Side-chain replacements in a minibinder against a PadR family regulator

The target is a PadR family transcriptional regulator from the Terrabacteria group.

Target sequence: MDEFLMENRSTQLLKGTLEMCLLALLREQPCYGYEIVQHLARYGLDLVSEGSIYPLLSRMLTRGYIEGYLVSSTEGPSRKYYRLRSEGAKQLEQWQTEWETFAGAVERILKGEGSHVNGRSTHPTTDC

Starting minibinder sequence: MSKLSDEEKMLLAAHRFMRENGVTTEESEVLELFFDTYIEAMIEGKSPEESYRAASREAGREAARVRA

Backbone model:
């Protein structure tokens, strides 16, 4: 339990953004759990497992961000799909705005652009 | 007195299910069924134990079916 929370920096960053990523995937189309894991892996987030996403799905269901429903199959057992609800779409917009603001600031600091203030001048003359 | 979150209770329940049924993380479909069933029961207002029993029954049946 405690170990996965403190494993490494990539895991900590992922935990802070994963719920937003899940809502964004569900904005595109409804998905079942394993399908979500596969989509995340295609985006390069292949450290995510079912044990990681189901706690988040549970939370999002409880908060009314998403809903689940069964889809019958002609060839196999029914599967539970998850889809975005209007409350979830609103929450995603807020998180995405916050993320873009935060990530933009971090990017500027890392590159030394845009967030650099040199005596109220926008003239880039130093590394500070 | 310690208050476990709903998520923590579910993960402990999944661990319990895996130990009691010899299920590993490689049995993705069985675990998917466990989690989906547990979450549905929890949202319907069932206690953690009731949720565990419902999920264990469904996923345990599937585990036995796949192994047979």
């Amino acid at each position: 339990m405690d170990e996965f929370l403190m494993e490494n920096r990539s895991t900590q960053l992922l935990k802070g953004t994963l719920e937003m990523c899940l809502l964004a995937l569900l904005r595109e189309q409804p998905c079942y759990g394993y399908e979500i894991v596969q989509h995340l892996a295609r985006y390069g987030l292949d450290l995510v497992s079912e044990g990681s996403i189901y706690p988040l799905l549970s939370r999002m269901l409880t908060r009314g961000y998403i809903e689940g429903y069964l889809v019958s199959s002609t060839e196999g057992p029914s599967r539970k799909y998850y889809r975005l609800r209007s409350e979830g779409a609103k929450q995603l917009e807020q998180w995405q705005t916050e993320w873009e603001t935060f990530a933009g600031a971090v990017e500027r600091i890392l590159k030394g652009e845009g967030s650099h203030v040199n005596g109220r001048s926008t003239h880039p003359t130093t590394d500070c | 007195m310690s208050k476990l979150s709903d998520e923590e209770k579910m993960l402990l329940a999944a661990h319990r299910f895996m130990r009691e049924n010899g299920v590993t993380t490689e049995e993705s479909e069985v675990l998917e069924l466990f989690f989906d069933t547990y979450i549905e029961a929890m949202i319907e207002g069932k206690s953690p134990e009731e949720s565990y029993r419902a999920a264990s029954r469904e996923a345990g049946r599937e585990a036995a079916r796949v192994r047979a």

Nothing here has been measured; all structures and effects on binding are computed predictions.

The first variant carries M10D in helix 1 of the binder, where Met10 rests against the target's Tyr54 and Pro55. Think of M10D as a large downgrade to predicted binding. The model cannot place this variant with confidence, and the starting design remains the incumbent. A short, charged aspartate is probably a poor cover for these largely nonpolar rings.

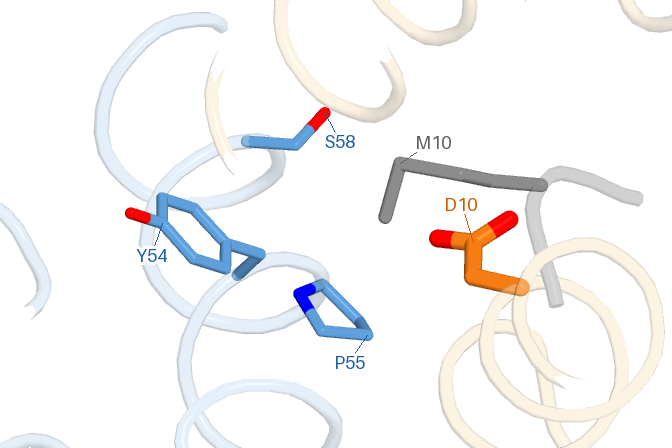
M10D is shown with the old side chain in gray, the new one in orange and target residues Tyr54, Pro55 and Ser58 in blue. These views use one predicted model apiece and draw its polar contacts as dashes; some don't hold up in repeat predictions, and the text doesn't count them.

On the same helix, E7Q replaces a glutamate that lies against the target's Pro55 and Arg59 and forms a salt bridge with the latter. Versus the incumbent, this variant is predicted to be much the weaker binder. No reliable bound arrangement emerges. Because glutamine keeps the size of glutamate but lacks its charge, the salt bridge is the likely loss.

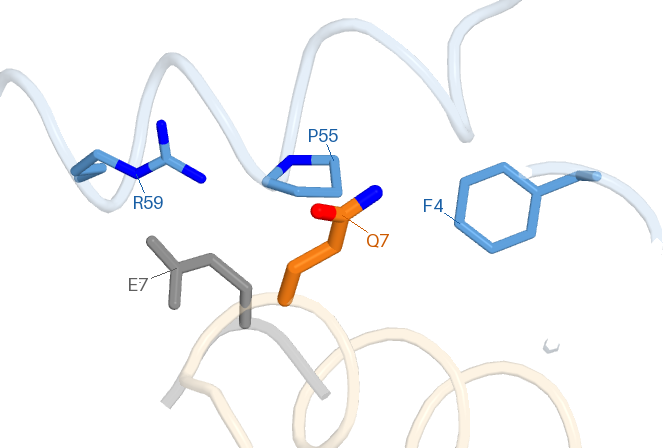
E7Q is superimposed on the earlier design's pose beside target residues Phe4, Pro55 and Arg59.

In helix 2, S28H replaces a serine that only grazes the target's Glu50. According to the prediction, this variant binds far better than the starting design, and it becomes the incumbent. His28 lies against the target's Tyr34 and Glu50 and hydrogen-bonds to both. Its ring apparently spans a gap that serine cannot, while keeping polar atoms available for bonding.

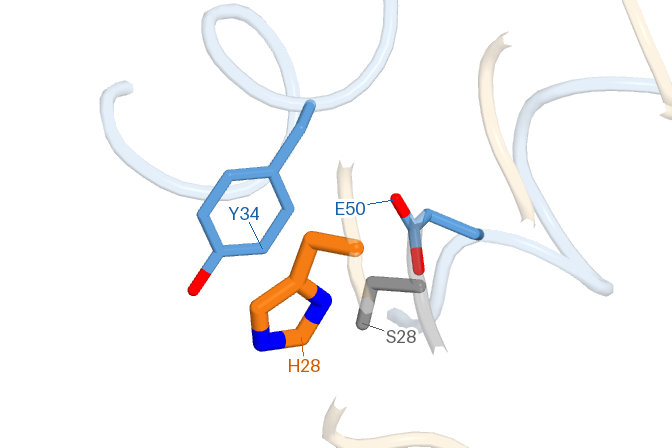
S28H is shown with target residues Tyr34 and Glu50.

Further along helix 2, E40W replaces a glutamate in marginal contact with the target's Lys80. E40W is best regarded as neutral for predicted binding, and it is not kept. The tryptophan reaches the target's Leu61, Gly68 and Lys80, and binder Phe35 gains contact with target Glu50. However, binder His28 stops packing against Glu50, and binder Glu29 loses its salt bridge to target Arg79, so gains and losses may cancel.

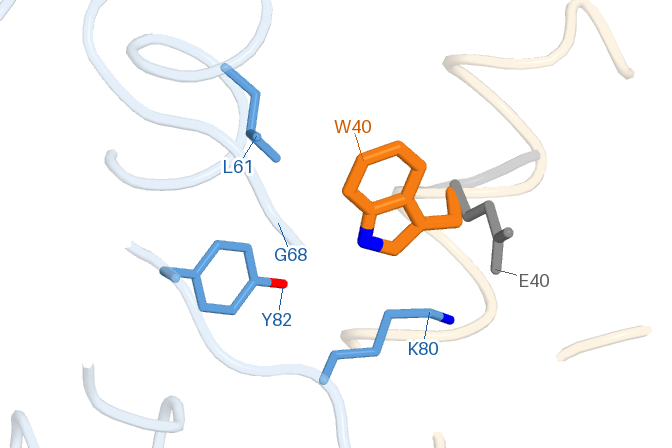
E40W is shown with target residues Leu61, Gly68, Lys80 and Tyr82.

The replacement F35M alters the middle of helix 2, where Phe35 sits against the target's Tyr54. Compared with the incumbent, the variant is expected to bind far more weakly. Its position on the target is uncertain. Methionine is also hydrophobic, which suggests that the flat, rigid shape of the ring matters here.

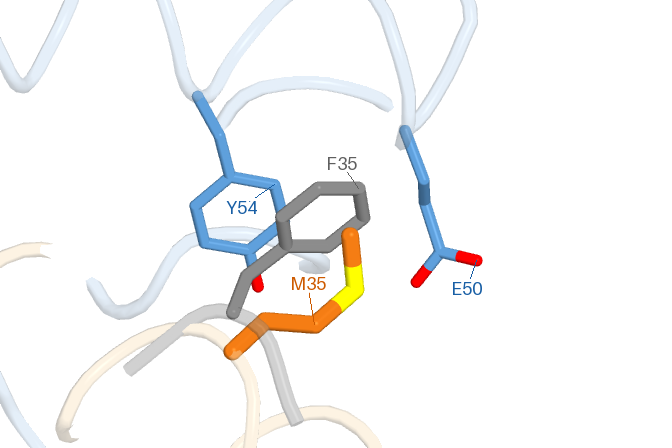
F35M is shown with target residues Glu50 and Tyr54.

F35V exchanges the same phenylalanine, the neighbor of target Tyr54, for a small branched side chain. The prediction has this variant binding far worse than the incumbent. There is no dependable complex to inspect, but valine is plausibly too short to cover the tyrosine, and it is also less favorable in a helix.

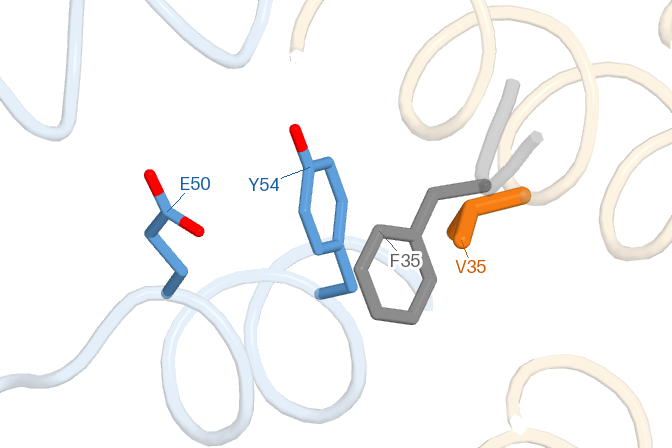
F35V is shown with target residues Glu50 and Tyr54.

One turn earlier, E32F replaces a glutamate that touches the target's Tyr32 and forms a salt bridge with its Arg79. Think of E32F as a severe downgrade to modelled binding. The model settles on no convincing placement, so this variant alone cannot distinguish the cost of lost charge from that of added bulk.

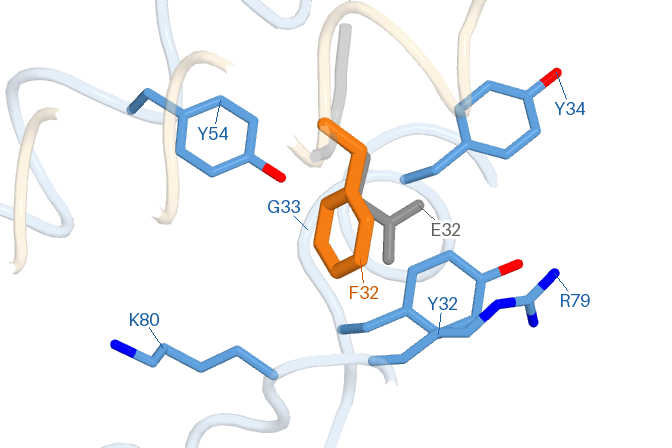
E32F is shown with target residues including Tyr32, Tyr34, Tyr54 and Arg79.

Near the end of helix 2, M42Y replaces a methionine that scarcely reaches the target's Ser58. Versus the incumbent, the variant is predicted to be an equally good binder, and Met42 stays. The tyrosine also only brushes Ser58, so the position probably lies too far toward the rim to contribute much.

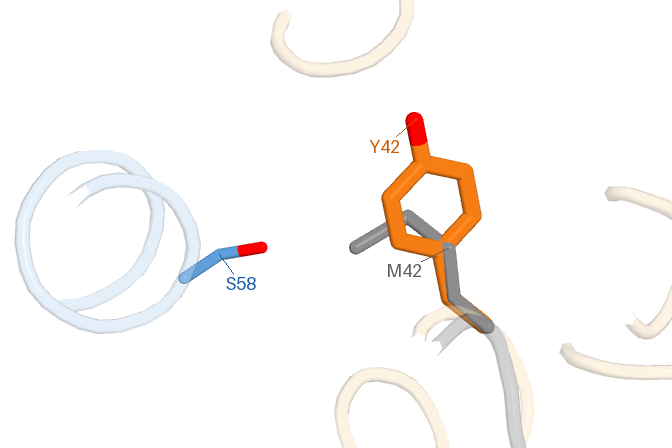
M42Y is shown with target residue Ser58.

E29Q removes the charge from a helix 2 glutamate that forms a salt bridge with the target's Arg79. According to the prediction, this variant binds about as well as the incumbent, which is retained. Gln29 still rests against the arginine. The salt bridge seems to be worth little, as is common where water competes for charged groups.

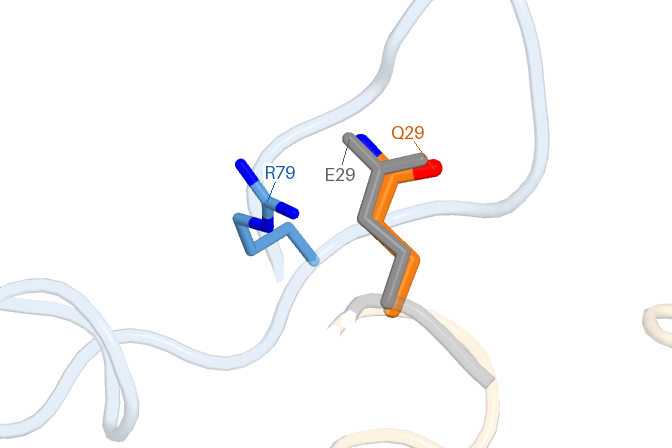
E29Q is shown with target residue Arg79.

F35Q puts a polar amide in place of the binder ring that meets target Tyr54. The replacement amounts to a large downgrade in predicted binding. As with methionine and valine, no trustworthy complex results. Since polar and nonpolar substitutes fare alike, the aromatic ring is probably what they all lack.

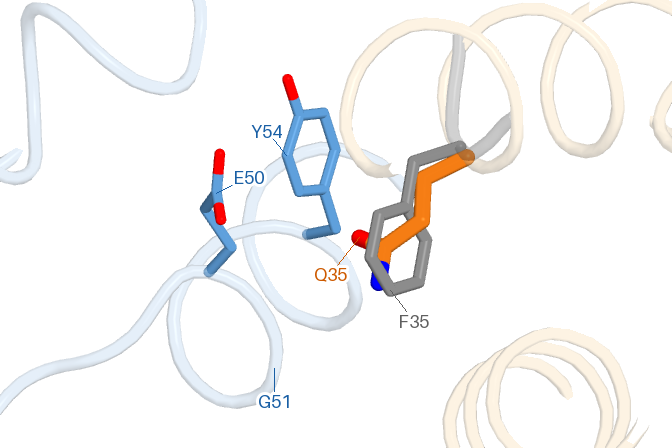
F35Q is superimposed on the earlier design's pose beside target residues Glu50, Gly51 and Tyr54.

E29N both shortens and neutralizes the binder glutamate paired with target Arg79. Set against the incumbent, this variant is expected to bind about equally well, and it is not carried forward. Asn29 hydrogen-bonds to Arg79, and binder Glu32 gains packing against the same arginine. A neutral polar contact appears sufficient at position 29.

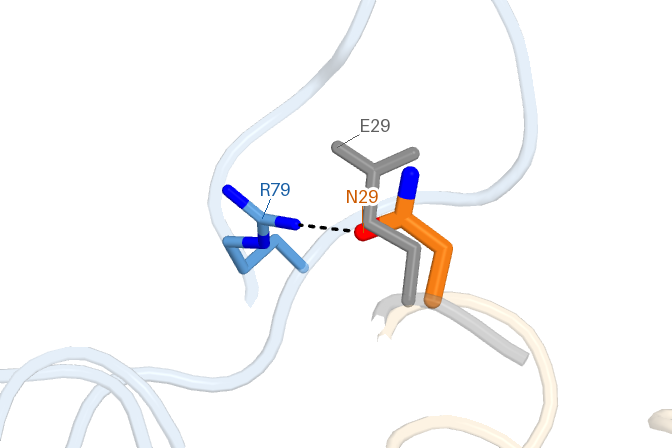
E29N is shown with target residue Arg79.

H28Y replaces the binder histidine that both packs against and hydrogen-bonds to the target's Tyr34 and Glu50. By the prediction, the variant binds worse than the incumbent, so His28 stays. Tyrosine preserves the packing but loses the hydrogen bonds. Together with the result for serine, this suggests that the position needs well-placed polar atoms as well as reach.

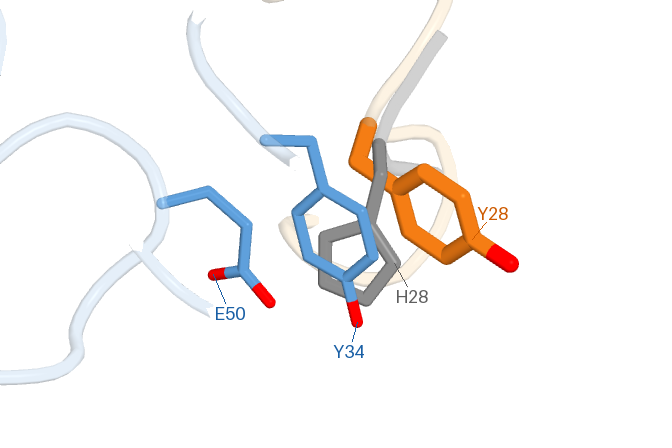
H28Y is shown with target residues Tyr34 and Glu50.

Back in helix 1, M10T replaces the methionine lying across the target's Tyr54 and Pro55. Think of M10T as a downgrade to computed binding. Thr10 makes no persistent contact with the target. Like aspartate, it probably lacks the necessary nonpolar length, and its smaller penalty may reflect the absence of a charge.

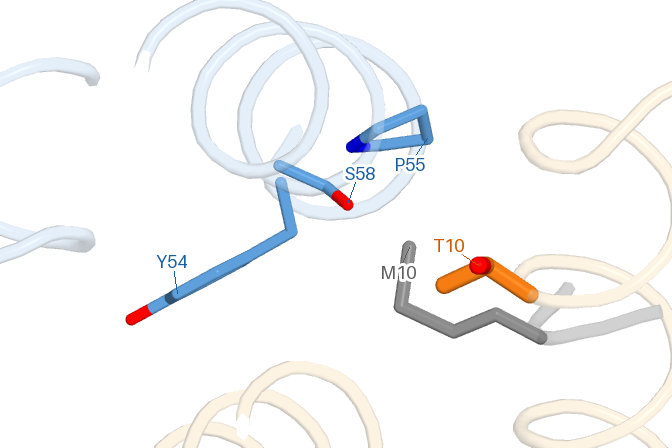
M10T is shown with target residues Tyr54, Pro55 and Ser58.

E32Y substitutes tyrosine for the binder glutamate that touches target Tyr32 and pairs with target Arg79. Versus the incumbent, this variant is predicted to be a far weaker binder. The new ring exchanges those partners for the target's Tyr34, Glu50 and Tyr54. Binder Phe35 also gains contact with Glu50, and binder Asp36 gains packing and a hydrogen bond with Tyr54. These added contacts do not explain the result, although the similar outcome with phenylalanine suggests that a large ring is hard to accommodate.

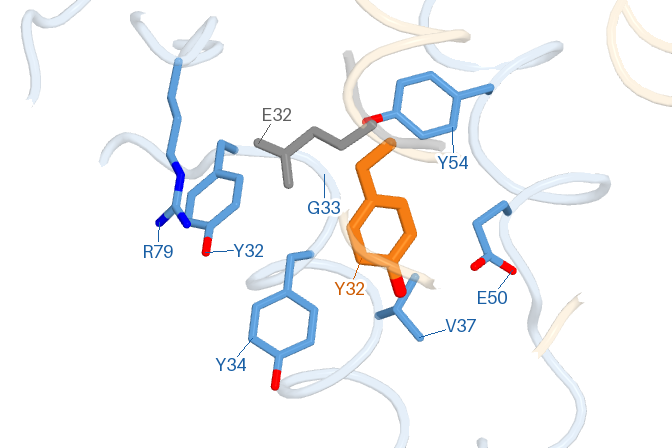
E32Y is shown with target residues including Tyr32, Tyr34, Glu50, Tyr54 and Arg79.

E32S places a serine at the same position, where the glutamate meets the target's Tyr32 and Arg79. According to the prediction, this variant binds better than the incumbent, and it takes over, carrying S28H with it. Ser32 hydrogen-bonds to the backbone of target Tyr34 and lies against target Tyr54. Elsewhere, binder Glu29 and Asp36 gain hydrogen bonds to target Tyr32 and Tyr54, respectively, and binder Phe35 reaches target Glu50. The salt bridge from position 32 thus appears dispensable, which points to bulk as the difficulty with the aromatic replacements. A small polar residue may let helix 2 seat more snugly.

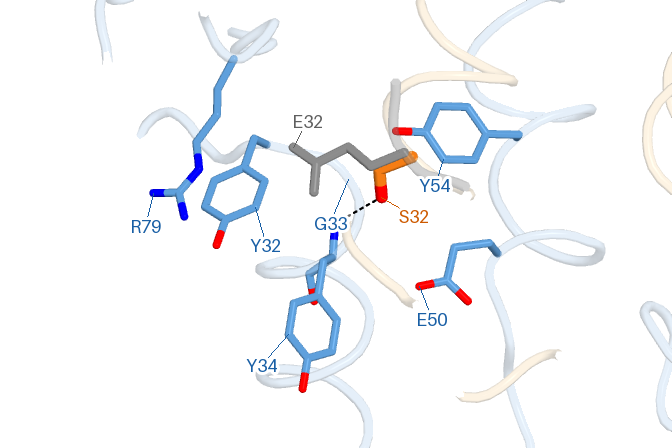
E32S is shown with target residues including Tyr32, Tyr34, Tyr54 and Arg79.

In this new incumbent, E7T replaces the helix 1 glutamate that touches target Pro55 and forms a salt bridge with target Arg59. E7T should be read as a downgrade to predicted binding, and Glu7 stays. Threonine keeps the Pro55 contact but loses the salt bridge. This agrees with the glutamine variant in suggesting that negative charge matters here, although the contacts do not explain why threonine costs less.

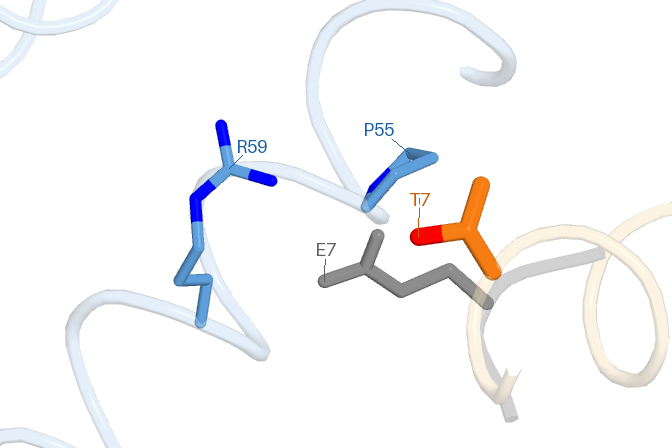
E7T is shown with target residues Pro55 and Arg59.

The best design overall carries S28H and E32S. It is predicted to bind far better than the starting design, and its interface is modelled with confidence.

Final minibinder sequence: MSKLSDEEKMLLAAHRFMRENGVTTEEHEVLSLFFDTYIEAMIEGKSPEESYRAASREAGREAARVRA

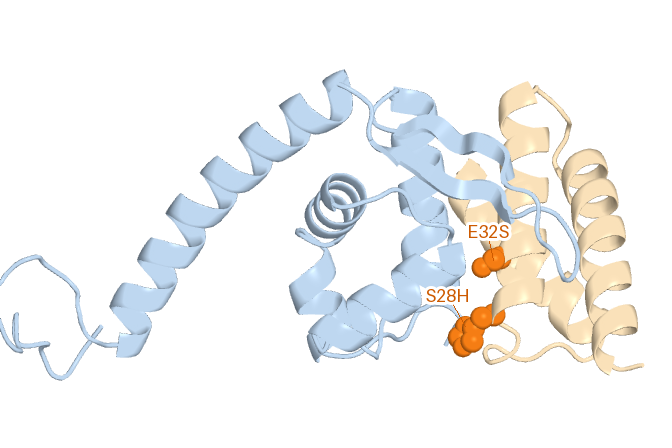
The final complex is shown with the target in pale blue, the binder in pale orange and the altered side chains, His28 and Ser32, as orange spheres.

The predictions favor a binder that covers the target's Tyr54 and Pro55, using a long nonpolar methionine at position 10 and a phenylalanine ring at position 35. Around this center they favor a glutamate at position 7 to pair with target Arg59, a histidine at position 28 to lie against target Tyr34 and hydrogen-bond to Glu50, and a small serine at position 32 to bond to the target's backbone. The binder's Leu11, Asp36, Ile39 and Ile43 also line the modelled interface, but no variant tests them.

Binder positions 29, 40 and 42 tolerate the replacements tried, without predicted gain. The changes to avoid are removing the charge at position 7, placing a short polar or charged residue at 10, giving up the hydrogen bonding at 28, introducing a bulky aromatic at 32 and removing the ring at 35.